Interviewer: What surface of the target does this nanobody cover?

Designer: It covers a patch of a Prochlorococcus peptidylprolyl isomerase where helices lie beside a loop, mixing hydrophobic side chains, charged groups and exposed backbone. All structures and binding effects here are computed estimates, untested by experiment.

Interviewer: The target sequence is: MTKAGLKVKINALPDNHISIELEVPAARCKSSYDAALSRLGSAIRLPGFRPGKIPKQVIIQQIGIARIKAAALEKLIDMTWKEAIVQESIEPISEAQLKEELQTLVDRFSPDRSVTFTLEAEVAAANKQEEE

The starting nanobody, numbered sequentially along its chain, is: EVQLVESGGGLVQPGGSLRLSCAASGYMSNFVMTGWYRQAPGKGREFVAAIYFVEGTKYADSVKGRFTISRDNSKNTVYLQMNSLRAEDTAVYYCAAQTLFNRDKLYWGQGTQVTVSS

Predicted starting complex, target first:
């Protein structure tokens, strides 16, 4: 799958940390939202409806838009972080820390536009990787 | 590295209450799950309660209505309020967390003992 439009901006920080800003294009936000809706919707059981016959409007009403956005964003952040560290040849030695609060990102997330978020991680000092 | 430290365990009579705390290192904004498990002697570790980012709060049937989980992001702390304690609640209680970026791993605290006895 292409990563067209995924923009990565990296800044060095003190103490061998880096700041990584990711901009995820609208098309990927839409895909993630749709996947989340499908994933959450497949688990719904409602009286009076057969499995697979629940209208999407009813599914959305039962789950709530905020929960669908949360599920979409959760997967999207993890996936794009993993892509970015491979693409940029980053070797984190700590788990990444999301700079924004997840709920704040959920509140502004939309399947119809890009989303930007920032991660920080500790990396190996320059030239350390040549030995191991 | 996420580190979790439990506190608040102790000895309590049946019907009593305890409040457990779990302090986390780092920002809880990365946590997609934080919760409590317990292990009685000679038994496996069992789920008690958790807060999931997407699904919200979940309780094991055996504690529903008696235990309440909550979190305070400003203190990086998760709480388990345990009311109407019973002898069968006796166990080591472990705090657990799962982060956004490492879904295959649960981070565990070292545990705090809860004993419900006359």
């Amino acid at each position: 799958m292409t990563k067209a439009g995924l923009k990565v901006k990296i800044n060095a920080l003190p103490d061998n940390h880096i700041s990584i800003e990711l901009e995820v294009p609208a098309a990927r936000c839409k895909s993630s939202y749709d996947a989340a809706l499908s994933r959450l919707g497949s688990a719904i059981r409602l009286p009076g409806f057969r499995p697979g016959k629940i209208p999407k409007q009813v599914i959305i009403q039962q789950i709530g838009i905020a929960r669908i956005k949360a599920a979409a964003l959760e997967k999207l952040i993890d996936m794009t972080w993993k892509e970015a560290i491979v693409q940029e040849s980053i070797e984190p030695i700590s788990e990444a820390q999301l700079k924004e609060e997840l709920q704040t990102l959920v509140d502004r997330f939309s399947p119809d536009r890009s989303v930007t978020f920032t991660l920080e991680a500790e990396v190996a000092a320059a030239n350390k990787q040549e030995e191991e | 590295e996420v580190q979790l430290v439990e506190s608040g365990g102790g000895l309590v009579q049946p019907g009593g209450s305890l409040r457990l705390s779990c302090a986390a290192s780092g920002y809880m904004s990365n946590f997609v799950m934080t919760g409590w498990y317990r292990q009685a002697p000679g038994k496996g570790r069992e789920f008690v309660a958790a807060i999931y980012f997407v699904e919200g709060t979940k309780y094991a049937d055996s504690v529903k209505g008696r235990f309440t989980i909550s979190r305070d992001n400003s203190k990086n702390t998760v709480y388990l309020q345990m009311n109407s304690l019973r002898a069968e609640d006796t166990a080591v209680y472990y705090c657990a967390a799962q982060t956004l970026f490492n879904r295959d791993k649960l981070y565990w605290g070292q545990g705090t003992q809860v004993t419900v006895s006359s």

That is our working design. What does the first trial, p.Asn30Arg/p.Phe31Lys/p.Thr99Ser/p.Arg103Tyr, do?

Designer: It is expected to reduce affinity greatly. In the starting binder, Asn30 hydrogen-bonds to the backbone of target Ala96 and Leu98, Thr99 hydrogen-bonds to target Glu95, and Arg103 forms a salt bridge with target Glu74. The variant has no reliable pose, so disruption of these polar links is only a plausible explanation.

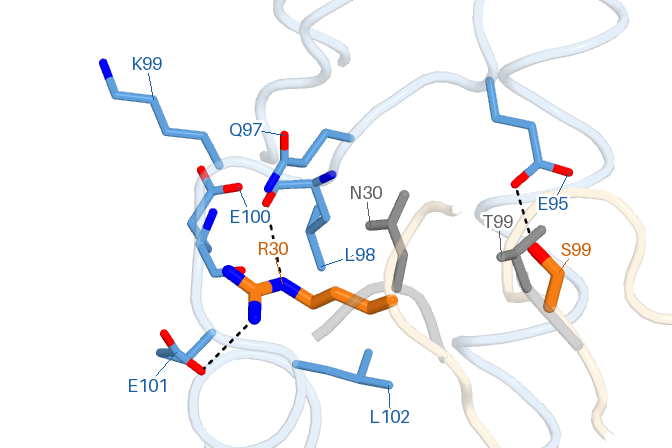
Replacements p.Asn30Arg/p.Thr99Ser near target Glu95 and Leu98, with old side chains gray, new ones orange and target residues blue. Here and below, any dashes link polar atoms that lie close in one sampled model; the text counts only contacts that most of the models share.

Interviewer: What about p.Phe31Ile/p.Val32Ile/p.Val54Ile/p.Glu55Asp?

Designer: Predicted affinity is essentially unchanged, so the working design stays. Binder Ile32 rests against target Glu74 as valine does. Binder Asp55 gains a salt bridge to target Arg67, while position 54 loses its backbone hydrogen bond and packing with that arginine. Gains and losses may cancel.

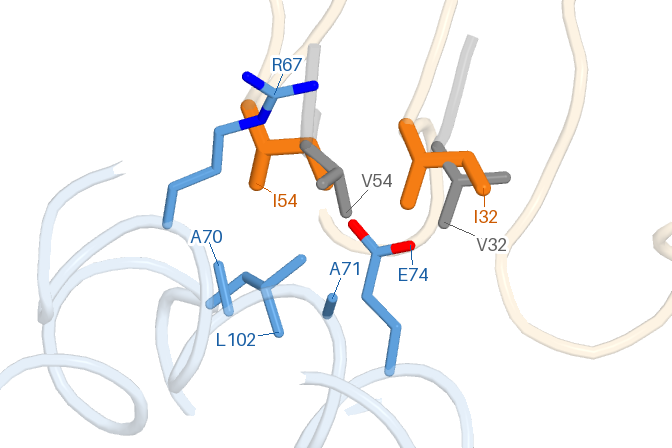
Replacements p.Val54Ile/p.Val32Ile with target Arg67, Ala70, Ala71 and Glu74.

Interviewer: How does p.Asn30Gln/p.Phe31Met/p.Phe53Leu/p.Leu100Trp fare?

Designer: A large reduction in affinity is expected, and the binder cannot be placed with confidence. Glutamine may be too long for binder Asn30's bonds to the target backbone, and tryptophan may crowd the spot where binder Leu100 meets target Glu74 and Ile77. Neither idea is tested alone.

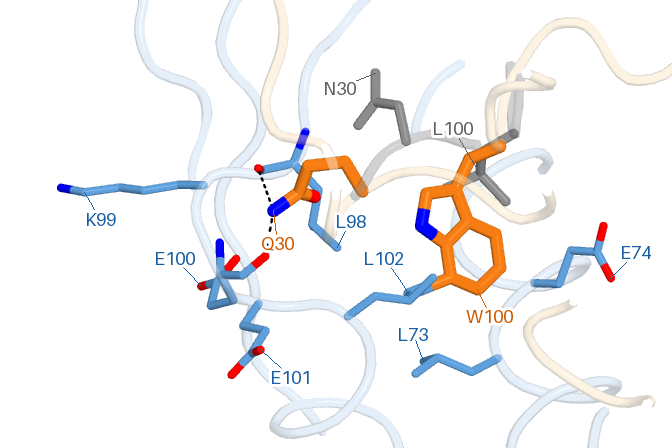
Replacements p.Leu100Trp/p.Asn30Gln with target Glu74 and Leu98.

Interviewer: And p.Gly56Asp?

Designer: It is expected to reduce affinity. Binder Gly56 has no stable target contact, whereas aspartate lies against target Arg67 and forms a salt bridge. That looks favorable, so the contacts do not explain the result.

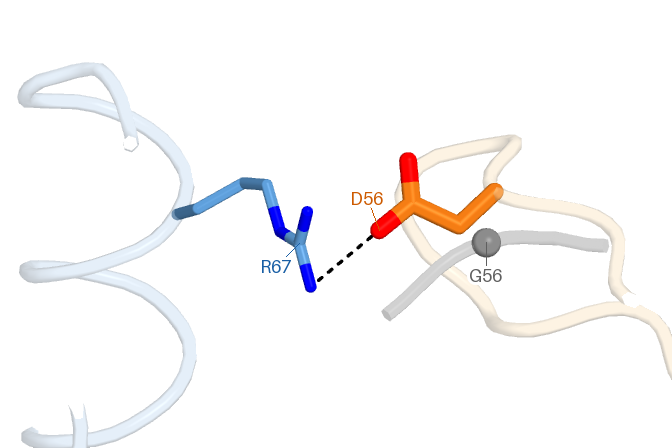
Replacement p.Gly56Asp beside target Arg67.

Interviewer: What comes of p.Phe31Tyr/p.Phe53Tyr/p.Glu55Asp/p.Phe101Met?

Designer: Affinity is expected to fall. Binder Phe101, in CDR3, nestles among target Ile77, Asp78, Trp81, Glu95, Ala96 and Leu119. Methionine loses the Asp78 contact and may fill this largely hydrophobic site less well than a rigid ring. Binder Tyr53 keeps phenylalanine's contacts, and Asp55 pairs with target Arg67, but binder Val54 loses its backbone bond to that arginine.

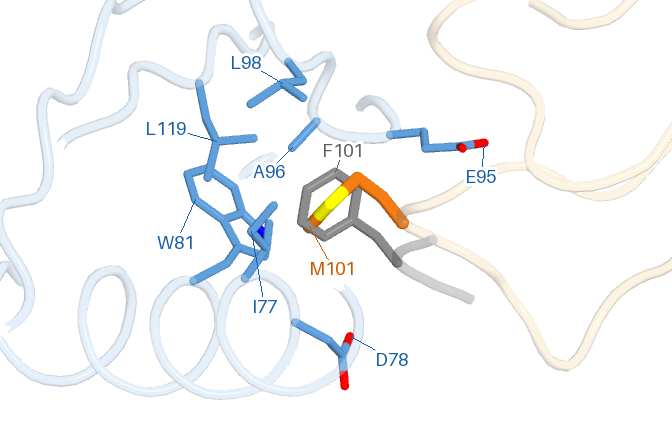
Replacement p.Phe101Met among target Ile77, Asp78, Trp81 and Leu119.

Interviewer: What about p.Tyr27Pro/p.Thr99Ser/p.Phe101Ile/p.Tyr107Phe?

Designer: This trial is also expected to reduce affinity. Binder Ile101 retains target Trp81, Ala96 and Leu119 but no longer reaches Ile77, Asp78 or Glu95. Binder positions 99 and 107 lose their hydrogen bonds to target Glu95, and Pro27 gives up tyrosine's contact with target Gln97. Any of these losses could matter.

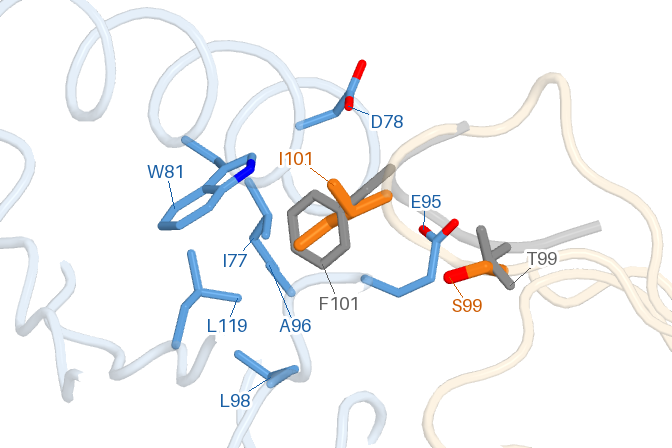
Replacements p.Phe101Ile/p.Thr99Ser with target Ile77, Trp81 and Glu95.

Interviewer: And p.Phe53Tyr by itself?

Designer: It is expected to enhance affinity, and it joins the working design. Binder Phe53 lies against target Ala70, Leu102 and Val106, yet tyrosine holds no persistent contact. Elsewhere, binder Tyr27, Ser29 and Val54 gain packing with target Ala96, Leu98 and Leu102, respectively. Some contacts disappear, including Val54's backbone bond to target Arg67. The benefit may come from the interface resettling.

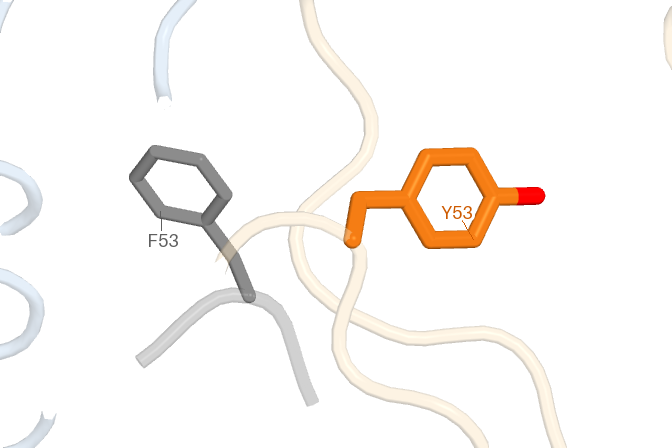
Replacement p.Phe53Tyr, with the old binder laid onto the new pose.

Interviewer: From there, what does p.Tyr27Val/p.Ser29Leu/p.Val32Ile/p.Leu100Met do?

Designer: Expected affinity drops sharply. Binder positions 27 and 29 let go of the target loop, losing tyrosine's packing against Ala96 and Gln97 and serine's bond to the Leu98 backbone, which a leucine side chain cannot make. Binder Met100 keeps target Ile77 but loses Glu74 and Leu98. The pose shifts, and new contacts from binder Tyr53 apparently cannot compensate.

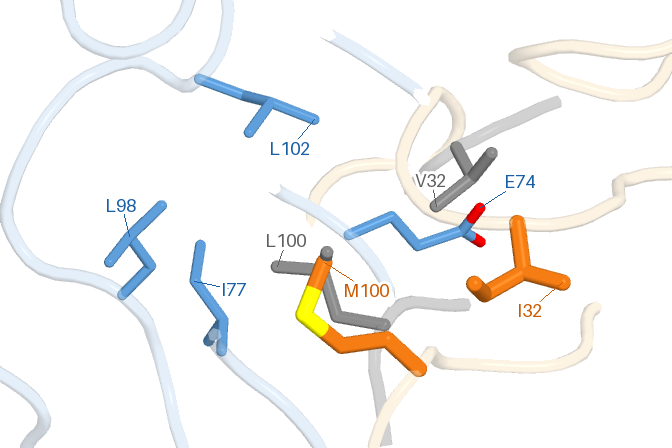
Replacements p.Leu100Met/p.Val32Ile with target Glu74, Ile77 and Leu98.

Interviewer: How about p.Tyr27Thr/p.Ser29Phe/p.Val54Gln/p.Glu55Ser?

Designer: That set is expected to reduce affinity severely, and no dependable pose emerges. It removes the binder's Tyr27 ring and Ser29 hydroxyl from the target loop. It also puts polar glutamine where binder Val54 meets target Ala70, Leu102 and Val106, possibly a poor match for that nonpolar patch.

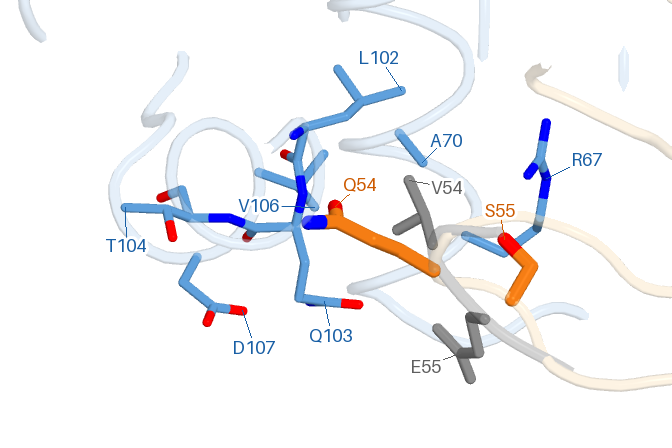
Replacements p.Val54Gln/p.Glu55Ser laid onto the earlier design's pose, near target Arg67, Ala70 and Val106.

Interviewer: What happens with p.Ser29Asn?

Designer: Lower affinity is expected. Binder Ser29 bonds to the backbone of target Leu98, and asparagine extends this to Lys99 and Glu100. However, binder Val54 loses target Leu102 and Val106, and binder Tyr27 loses target Ala96. The added hydrogen bonds may not repay the lost packing.

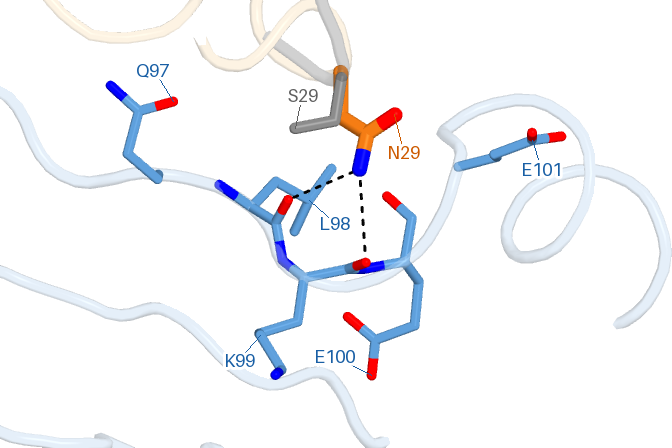
Replacement p.Ser29Asn beside target Leu98, Lys99 and Glu100.

Interviewer: And p.Ser29Asn/p.Phe31Ile/p.Val32Ile/p.Val54Ile?

Designer: Together they are expected to enhance affinity, and all enter the working design. Binder Asn29 makes the same backbone bonds, while Ile54 holds target Ala70, Leu102 and Val106, adding Gln103 and a backbone bond to Arg67. Binder Tyr53 bonds to target Glu101, although binder Arg103 loses its salt bridge to target Glu74. Contacts at binder positions 31 and 32 hardly change. The larger Ile54 may let the loop bonds and hydrophobic packing coexist, but no trial isolates it.

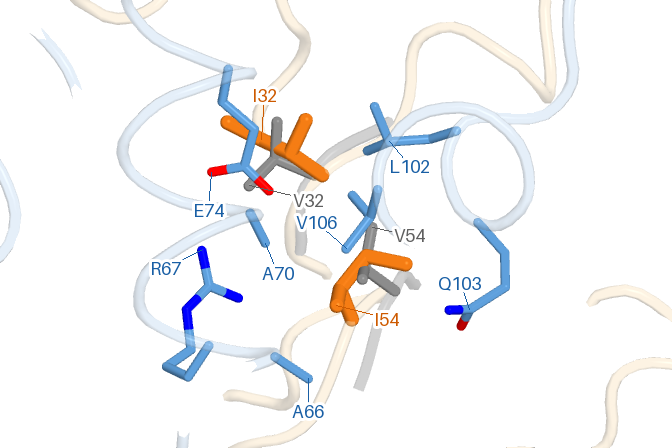
Replacements p.Val54Ile/p.Val32Ile with target Ala70, Glu74, Leu102 and Val106.

Interviewer: What does p.Asn29Asp/p.Ile32Leu/p.Tyr53Trp/p.Arg103Ala do?

Designer: It is expected to reduce affinity greatly, leaving no trustworthy pose. Aspartate lacks the amide hydrogens that binder Asn29 can donate to the target backbone, and brings negative charge toward an acidic loop. Alanine removes binder Arg103's positive charge beside target Asp78. The changed shapes at binder positions 32 and 53 could also contribute.

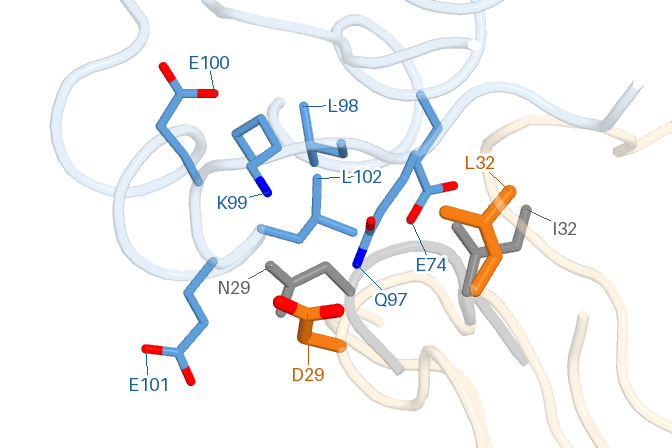
Replacements p.Asn29Asp/p.Ile32Leu laid onto the earlier design's pose, near target Glu74, Leu98 and Glu100.

Interviewer: How does p.Asn29Glu/p.Ile32Asn/p.Ile54Val/p.Tyr107Arg compare?

Designer: Predicted affinity is far lower, and the binder's placement is uncertain. Binder position 29 again turns acidic near target Glu100. The binder also gives up Ile32, which rests on target Glu74, shortens Ile54, and replaces Tyr107, a hydrogen-bond partner of target Glu95. Their effects cannot be separated.

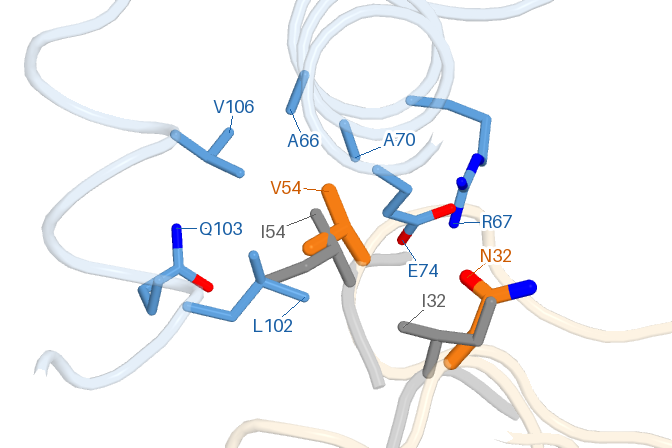
Replacements p.Ile54Val/p.Ile32Asn laid onto the earlier design's pose, near target Ala70, Glu74 and Val106.

Interviewer: What about p.Thr99Tyr?

Designer: This replacement alone is expected to reduce affinity steeply. Binder Thr99 hydrogen-bonds to target Glu95. Tyrosine carries its hydroxyl much farther out, on a ring that may not fit, though there is no reliable pose to confirm this.

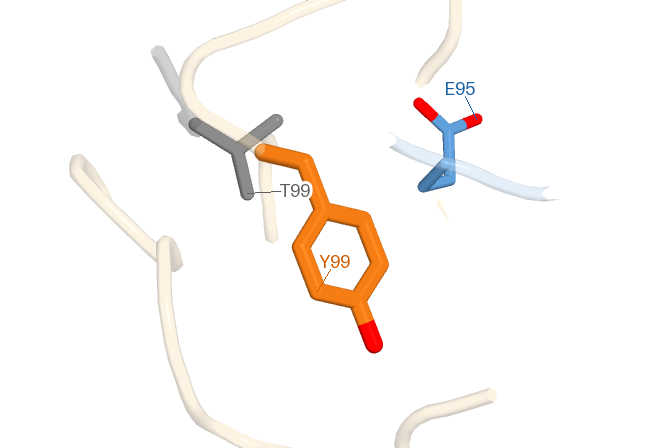
Replacement p.Thr99Tyr beside target Glu95.

Interviewer: And p.Gly56Asp on the current working design?

Designer: Here it is expected to enhance affinity, and it is kept. Where glycine has no lasting contact, binder Asp56 forms a salt bridge with target Arg67. Binder Tyr53 switches its hydrogen bond from target Glu101 to Glu74, binder Tyr27 and Asn29 gain packing on the target loop, and binder Ile54 loses its backbone bond to Arg67. The same bridge accompanies a predicted loss in the starting design, so its value seems to depend on the surrounding residues.

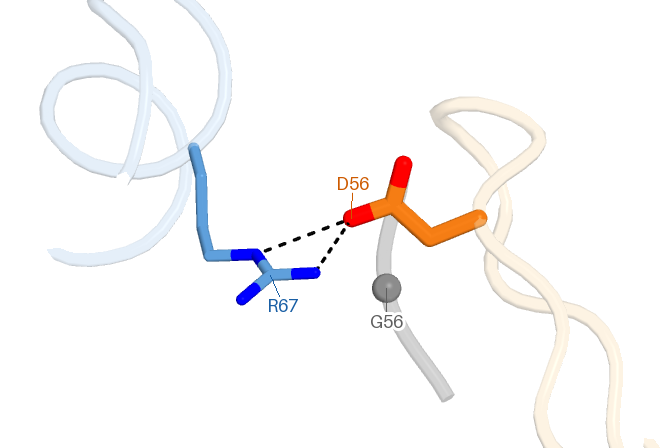
Replacement p.Gly56Asp beside target Arg67.

Interviewer: Which design is best overall?

Designer: The one carrying p.Ser29Asn/p.Phe31Ile/p.Val32Ile/p.Phe53Tyr/p.Val54Ile/p.Gly56Asp. That set is expected to enhance affinity greatly over the start, and its interface is confidently modeled. Its sequence is: EVQLVESGGGLVQPGGSLRLSCAASGYMNNIIMTGWYRQAPGKGREFVAAIYYIEDTKYADSVKGRFTISRDNSKNTVYLQMNSLRAEDTAVYYCAAQTLFNRDKLYWGQGTQVTVSS

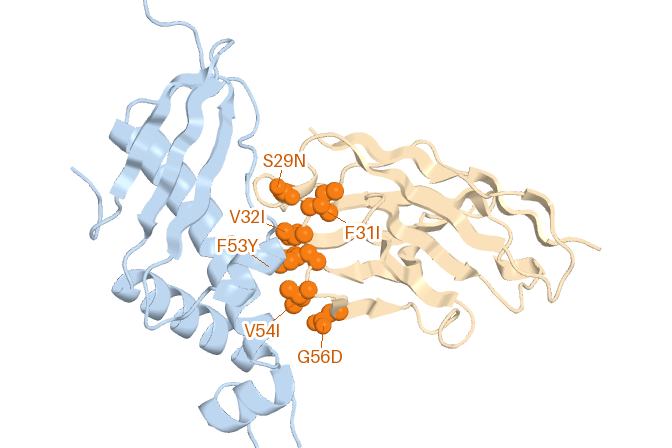
The whole final complex, with the target pale blue, the binder pale orange and side chains that differ from the start as orange spheres.

Interviewer: What does this target want from a binder?

Designer: In CDR1, the predictions favor asparagines at 29 and 30 to bond with the target loop's backbone, with Tyr27 lying alongside and Ile32 against target Glu74. In CDR2, they favor Tyr53, bonding to target Glu74 and covering Leu102 and Val106, and a hydrophobic Ile54 against target Ala70. In that setting, binder Asp56 suits target Arg67.

In CDR3, they favor keeping Leu100 against target Ile77 and aromatic Phe101 by target Trp81 and Leu119, with Arg103 pairing with target Glu74 and Tyr107 bonding to target Glu95.

They argue against tyrosine's bulk at binder position 99. Less certainly, because those replacements come in groups, they disfavor acidic or large hydrophobic residues at 29, longer side chains at 30 and loss of the ring at 101. An added hydrogen bond or salt bridge appears to help only when the rest of the interface accommodates it.